# Antibody Fv variants against a Bacillus cereus group DUF3139 protein

The target was a DUF3139 domain-containing protein from the Bacillus cereus group.

Target sequence: MDRDSWIKGTLITICVMLGSVSCYFIYSKGRSADAAIIESYKQEAKIKENNQVEQYKLVADKLQTQVDKVIIEDIEDYKKVISDKGMYKLTLLYDDTGRLKDIDTIEKIN

Starting Fv, with heavy (H:) and light (L:) chains each numbered sequentially: VH: QVQLVQSGAEVKKPGASVKVSCKASGYTRHSYIVNWVRQAPGQGLEWMGEIIFNSGTTYYDEKFQGRVTMTRDTSISTAYMELSRLRSDDTAVYYCARIFLYFGGNRLYWGQGTTVTVSS VL: DIQMTQSPSFLSASVGDRVTITCRASQSIYIYLAWYQQKPEKAPKRLIYKASTLQSGVPSRFSGSGSGTEFTLTISSLQPEDFATYYCQQLNSNPKTFGQGTKLEIK

All structures and effects on binding were predicted by computation, and none was measured in an experiment.

Step 1. The H:Y32S variant seemed, in the prediction, to bind less strongly than the parent (the best design so far, here the starting Fv). H:Tyr32 in CDR-H1 had only grazed target Leu93, yet with serine there the Fv could not be placed reliably on the target. So faint a contact did not explain the loss.

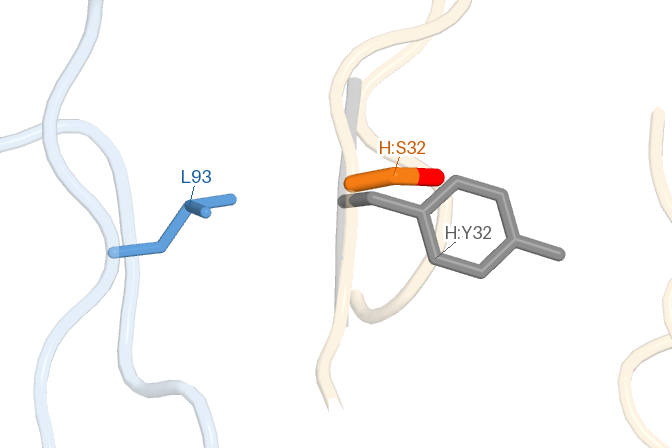
H:Y32S beside target Leu93, with the old side chain gray, the new one orange and target residues blue. The close-ups each come from a single predicted structure, whose polar contacts are dashed; some don't hold up in repeat predictions, and the text doesn't count them.

Step 2. With H:H30S in place, predicted binding was weaker than for the parent. H:His30 in CDR-H1 had hydrogen-bonded to target Asp104 and rested against it. Serine may have been too short to do the same, although the variant gave no dependable structure in which to check.

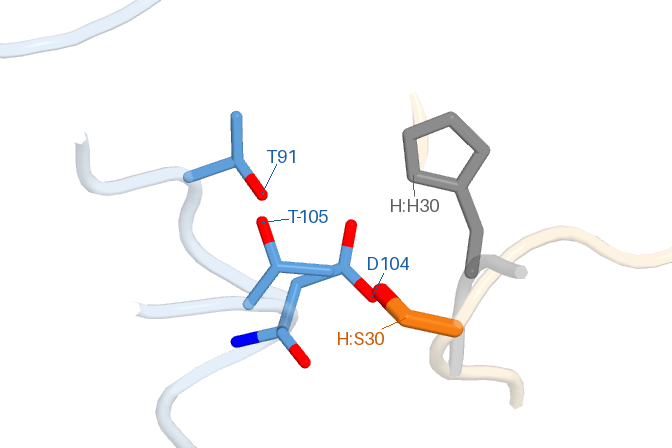
H:H30S overlaid on the parent's pose, with target Thr91, Asp104 and Thr105.

Step 3. Computationally, the binder carrying H:S31H + H:I52D + L:Y32T bound less favorably than the parent, and its position was uncertain. H:Ser31 had made a backbone hydrogen bond to target Asp104, H:Ile52 in CDR-H2 had lain against target Lys101 and Asp102, and L:Tyr32 in CDR-L1 had covered target Ile47 and Thr97. A new negative charge beside Asp102 and the loss of a ring over Ile47 were both plausible costs, but neither was tested alone.

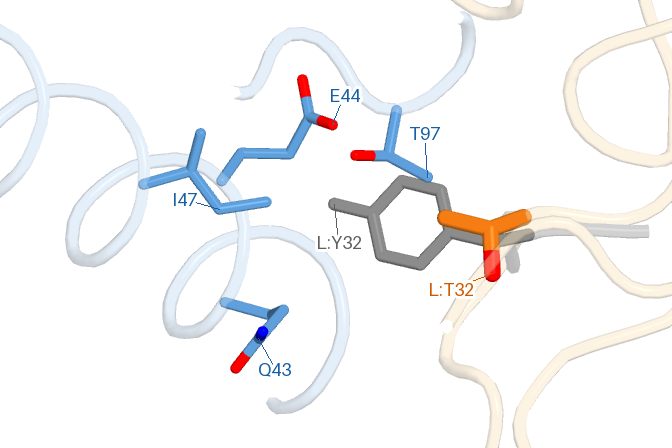
L:Y32T overlaid on the parent's pose, with target Gln43, Glu44, Ile47 and Thr97.

Step 4. The H:I33L + L:Y32N + L:L91G variant probably bound worse, according to the model, which found no convincing arrangement for it. In the parent, H:Ile33 in CDR-H1 leaned on target Asp95, while L:Leu91 in CDR-L3 brushed target Asp96 and Thr97. Shrinking both L:Leu91 and L:Tyr32 may have removed too much packing around target Thr97, though the heavy-chain replacement could also have contributed.

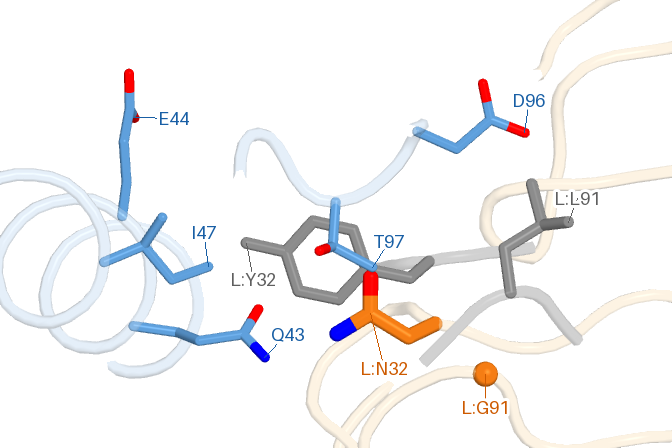
L:Y32N and L:L91G with target Gln43, Glu44, Ile47, Asp96 and Thr97.

Step 5. The H:S31G + H:I33T + H:L101I replacements compromised predicted affinity and left the binding mode unresolved. H:Leu101 in CDR-H3 had sat against target Tyr94 and Asp95, sharing the latter with H:Ile33. Isoleucine moved the branch point at H:101, threonine made H:33 smaller and more polar, and glycine may have loosened the backbone that bonded to target Asp104. Their effects could not be separated.

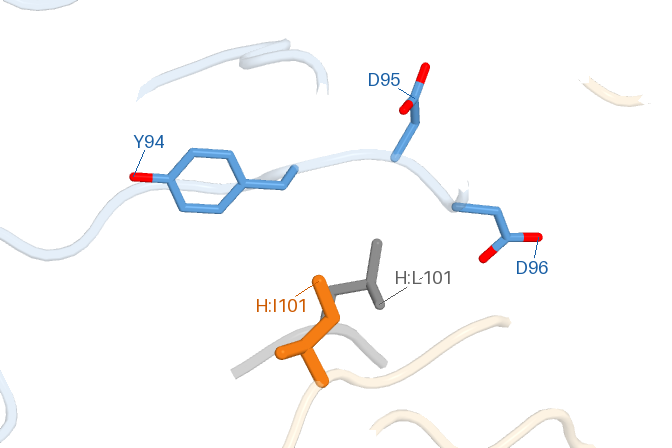
H:L101I overlaid on the parent's pose, with target Tyr94, Asp95 and Asp96.

Step 6. The H:I99Q + H:L101G + L:S93P variant appeared in the model to bind less strongly than the parent, and no trustworthy complex emerged. H:Ile99 and H:Leu101 had together covered target Tyr94 to Asp96, so CDR-H3 gave up much of its nonpolar surface there. L:Ser93 in CDR-L3 had no consistent target contact, but proline could have altered the shape of its loop.

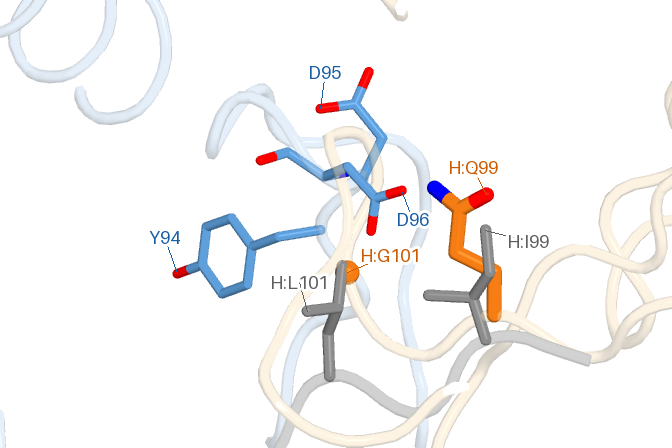
H:I99Q and H:L101G overlaid on the parent's pose, with target Tyr94, Asp95 and Asp96.

Step 7. With H:I99L in place, computed binding was stronger than for the parent. Isoleucine had packed against target Asp96, whereas leucine reached target Asp95 as well. The two side chains have the same size, so branching farther from the backbone presumably fitted this turn of the target better. The variant became the parent.

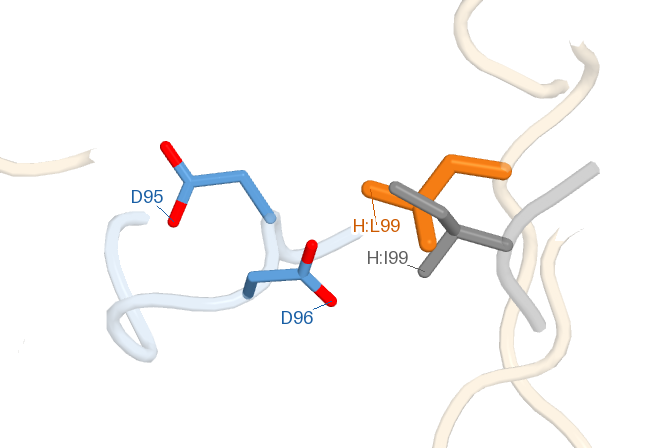
H:I99L with target Asp95 and Asp96.

Step 8. Computationally, the binder carrying H:H30T compared unfavorably with the parent. Threonine kept neither the histidine's hydrogen bond to target Asp104 nor its packing. Asp104 instead formed a salt bridge with H:Arg29 and met the side chain of H:Ser31 in place of its backbone. This rearrangement apparently fell short, which suggested, as in step 2, that a small hydroxyl residue was a poor substitute for the histidine.

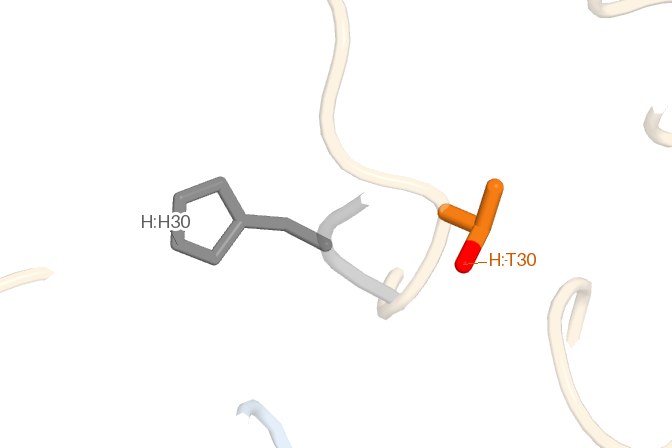
H:H30T with the parent overlaid on the variant's pose and no target residue near enough to draw.

Step 9. The H:Y32S + H:L99I + H:F103K variant was predicted to bind far better. H:Phe103 in CDR-H3, which touched target Asp77 in the starting design, had no stable contact in this parent. Lysine there lightly touched target Asp77, Thr91, Leu93 and Asp104, while neither H:Ser32 nor the restored H:Ile99 held a contact. Nearby, H:Ser31 and H:Asn54 engaged target Asp102, H:Leu101 reached target Lys101, and H:His30 and H:Ser31 lost their bonds to target Asp104. A positive charge near acidic residues was a likely source of the gain, since H:Ser32 and H:Ile99 had each been the poorer option earlier, but the lysine was never tested alone. All three replacements were carried forward, undoing step 7.

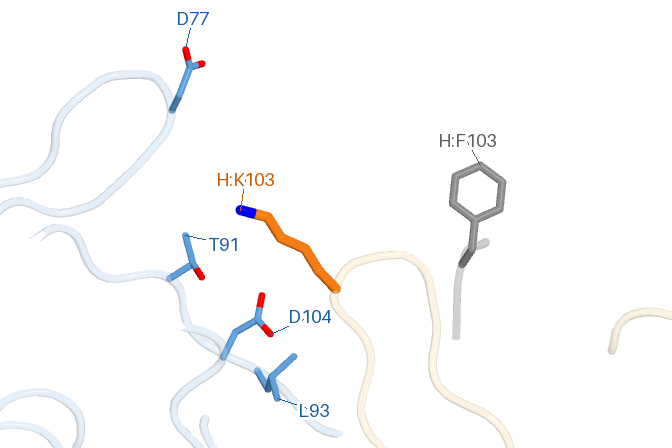
H:F103K with target Asp77, Thr91, Leu93 and Asp104, the parent overlaid on the variant's pose.

Step 10. The H:L101F replacement severely compromised predicted affinity. Leucine had lain against target Leu93 and Lys101, whereas phenylalanine settled on target Tyr94 and Asp95. H:Ser31 and H:Asn54 lost their hydrogen bonds to target Asp102, and new contacts, including a salt bridge from H:Glu50 to target Lys101, did not make up the difference. The ring may have been too bulky to leave the neighboring loops seated as before.

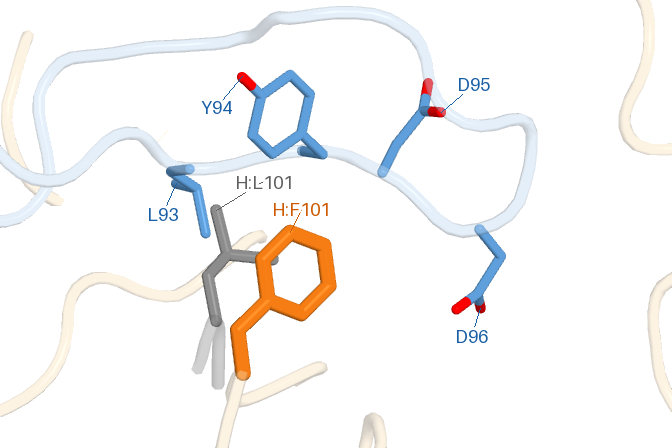
H:L101F with target Leu93 to Asp96, the parent overlaid on the variant's pose.

Step 11. The H:L101W + L:Y32Q + L:L91M variant seemed, by prediction, to bind far less strongly than the parent and could not be positioned with confidence. Tryptophan put a still larger ring where phenylalanine had been costly. However, glutamine also removed the aromatic cover from target Ile47 and Thr97, and methionine replaced a leucine that skimmed target Thr97 and Arg99, so bulk at H:101 was only one possible cause.

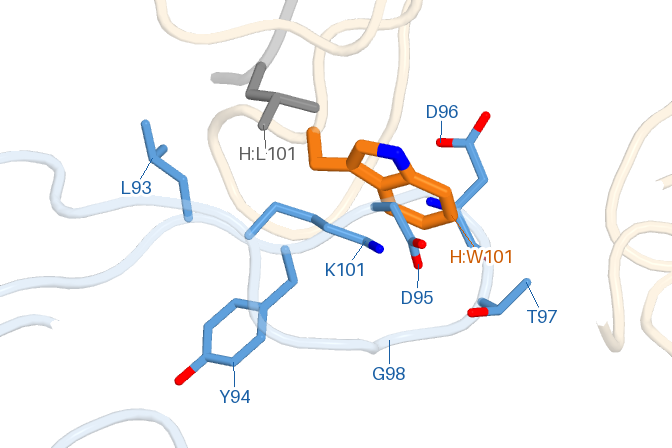
H:L101W overlaid on the parent's pose, with target Leu93 to Gly98 and Lys101.

Step 12. With H:I52V + L:I31V in place, modelled binding was about the same as for the parent, which was retained. Before and after, H:52 only grazed target Lys101, and L:31 in CDR-L1 did the same to target Ser40. Trimming one carbon from each while keeping a branched, nonpolar side chain apparently mattered little at such marginal contacts.

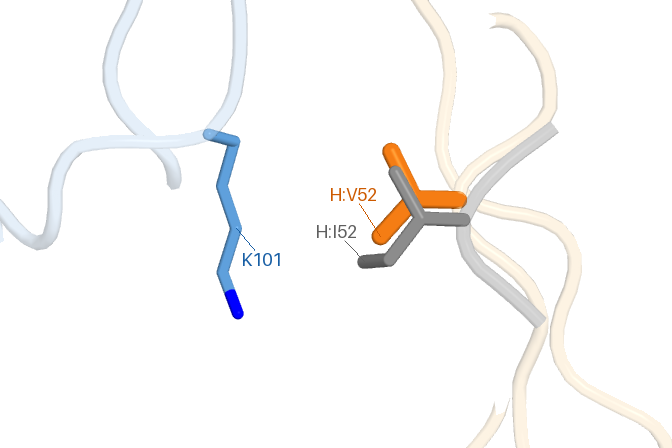
H:I52V beside target Lys101.

Step 13. Computationally, the binder carrying L:K50Y bound far less favorably than the parent, with no well-defined pose. L:Lys50 in CDR-L2 had scarcely touched target Asp96, but opposite charges attract without close packing. The loss could have reflected the missing charge near this acidic loop, poor accommodation of the tyrosine ring, or both.

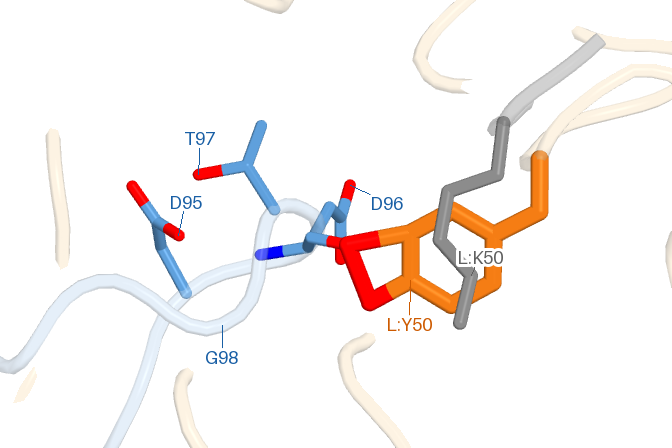
L:K50Y with target Asp95, Asp96, Thr97 and Gly98.

Step 14. The H:L101S + L:Y30N variant probably bound better, according to the model, and its pose shifted. H:Ser101 kept the leucine's contact with target Leu93, gave up target Lys101 and added a hydrogen bond to the backbone of target Tyr94. In CDR-L1, L:Asn30 lay against Ser40 and Gln43 of the target helix, where tyrosine had met Glu39 and Gln43. H:Arg29 gained a salt bridge to target Glu107, and H:His30 and H:Ser31 regained their bonds to target Asp104. Some contacts with target Asp102 were lost, as was the bond from L:Asn92 to target Gln43. Smaller polar residues may have let the Fv settle more favorably, though neither could be credited alone. Both were carried forward.

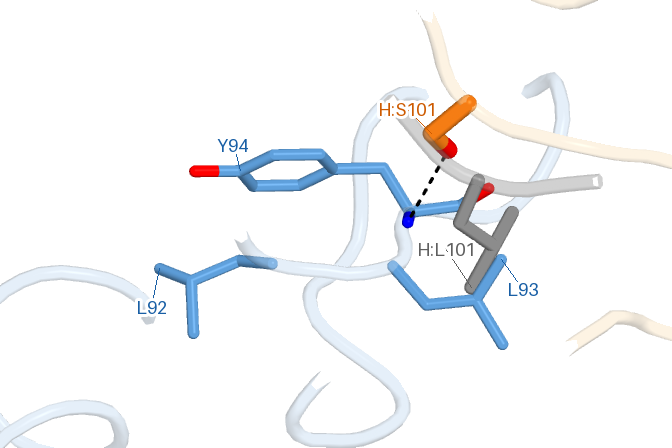
H:L101S with target Leu92, Leu93 and Tyr94, the parent overlaid on the variant's pose.

Step 15. The L:L91I replacement left predicted affinity about unchanged. Isoleucine packed against target Asp96, where leucine had only brushed Asp96 and Thr97. Closer nonpolar contact with a charged residue seemed to offer little, and the parent was kept.

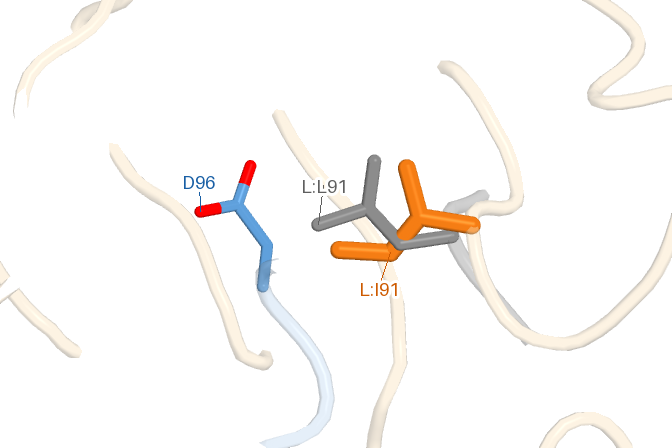
L:L91I beside target Asp96.

Step 16. The H:I99V + H:N106D + L:Y32G variant appeared in the model to bind far less strongly than the parent. H:Val99 preserved the packing against target Asp96. H:Asn106 in CDR-H3 had hydrogen-bonded to that residue and to the backbone of target Tyr94 and Asp95. Aspartate, which lacks the amide donor and brings a negative charge, kept none of these bonds. L:Gly32 retained only a trace of the tyrosine's contact with target Thr97 and none with Gln43 or Ile47. Salt bridges to target Glu76 and Glu107 also disappeared, although one formed to target Lys101. Both charge repulsion and lost packing may have contributed.

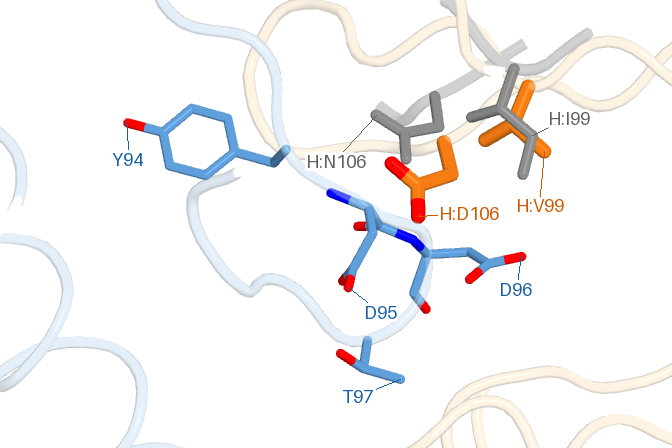
H:I99V and H:N106D with target Tyr94, Asp95, Asp96 and Thr97.

Step 17. With H:S31D + H:I52E + L:Y49L in place, predicted binding was far weaker than for the parent, and no reliable complex was obtained. H:Ser31 had bonded through its backbone to target Asp104, and H:Ile52 had rested on target Lys101 and Asp102, so both new carboxylates risked repulsion from an aspartate. The framework residue L:Tyr49 had only skimmed target Asp96, but a cost from replacing it could not be excluded.

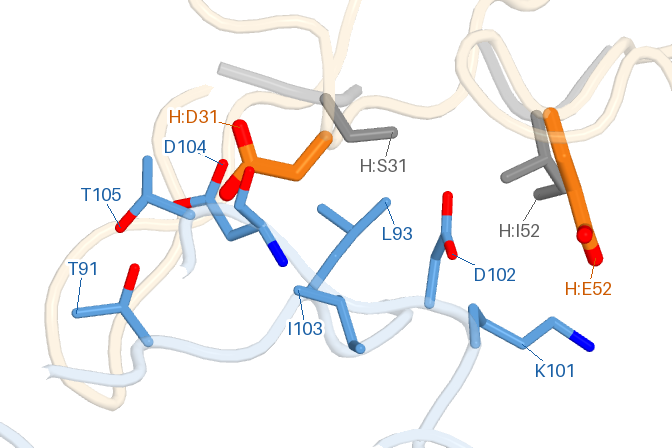
H:S31D and H:I52E overlaid on the parent's pose, with target Thr91, Leu93 and Lys101 to Thr105.

The best design overall came from step 14. It differed from the start by H:Y32S + H:L101S + H:F103K + L:Y30N and was predicted to bind far better, with a confidently modelled interface.

Final sequence: VH: QVQLVQSGAEVKKPGASVKVSCKASGYTRHSSIVNWVRQAPGQGLEWMGEIIFNSGTTYYDEKFQGRVTMTRDTSISTAYMELSRLRSDDTAVYYCARIFSYKGGNRLYWGQGTTVTVSS VL: DIQMTQSPSFLSASVGDRVTITCRASQSINIYLAWYQQKPEKAPKRLIYKASTLQSGVPSRFSGSGSGTEFTLTISSLQPEDFATYYCQQLNSNPKTFGQGTKLEIK

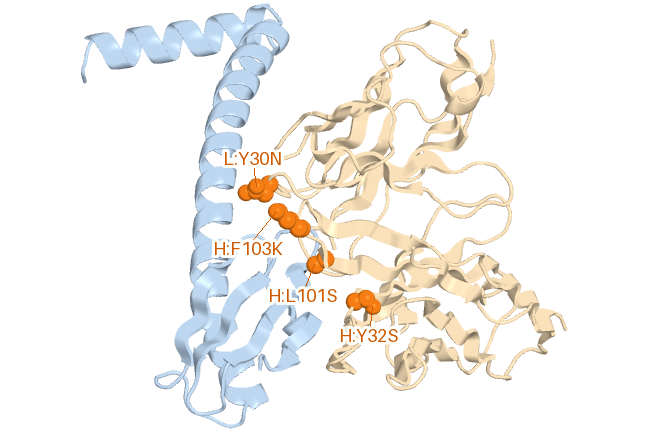
The whole final complex, with the target pale blue, the binder pale orange and side chains that differ from the start as orange spheres.

The predictions favored a binder that met this acidic surface with positive charges and hydrogen-bond donors. In the best design, H:Lys103 paired with target Glu76 and Asp77, H:Arg29 with target Glu107, and the framework residue L:Arg46 with target Asp96, near which L:Lys50 was much preferred to tyrosine. H:His30 and the backbone of H:Ser31 held target Asp104, while the small polar H:Ser101 and the amide of H:Asn106 bonded along target Tyr94 to Asp96.

Packing came from the ring of L:Tyr32 over target Gln43, Ile47 and Thr97, from L:Asn30 on the target helix, and from branched aliphatic residues at H:33, H:52 and H:99. Conservative aliphatic exchanges were tolerated at H:52, H:99, L:31 and L:91. The predictions disfavored aromatic bulk at H:101 and serine or threonine at H:30. They also went against acidic residues at H:31, H:52 or H:106 and against losing L:Tyr32, although those changes were seen only in combination with others.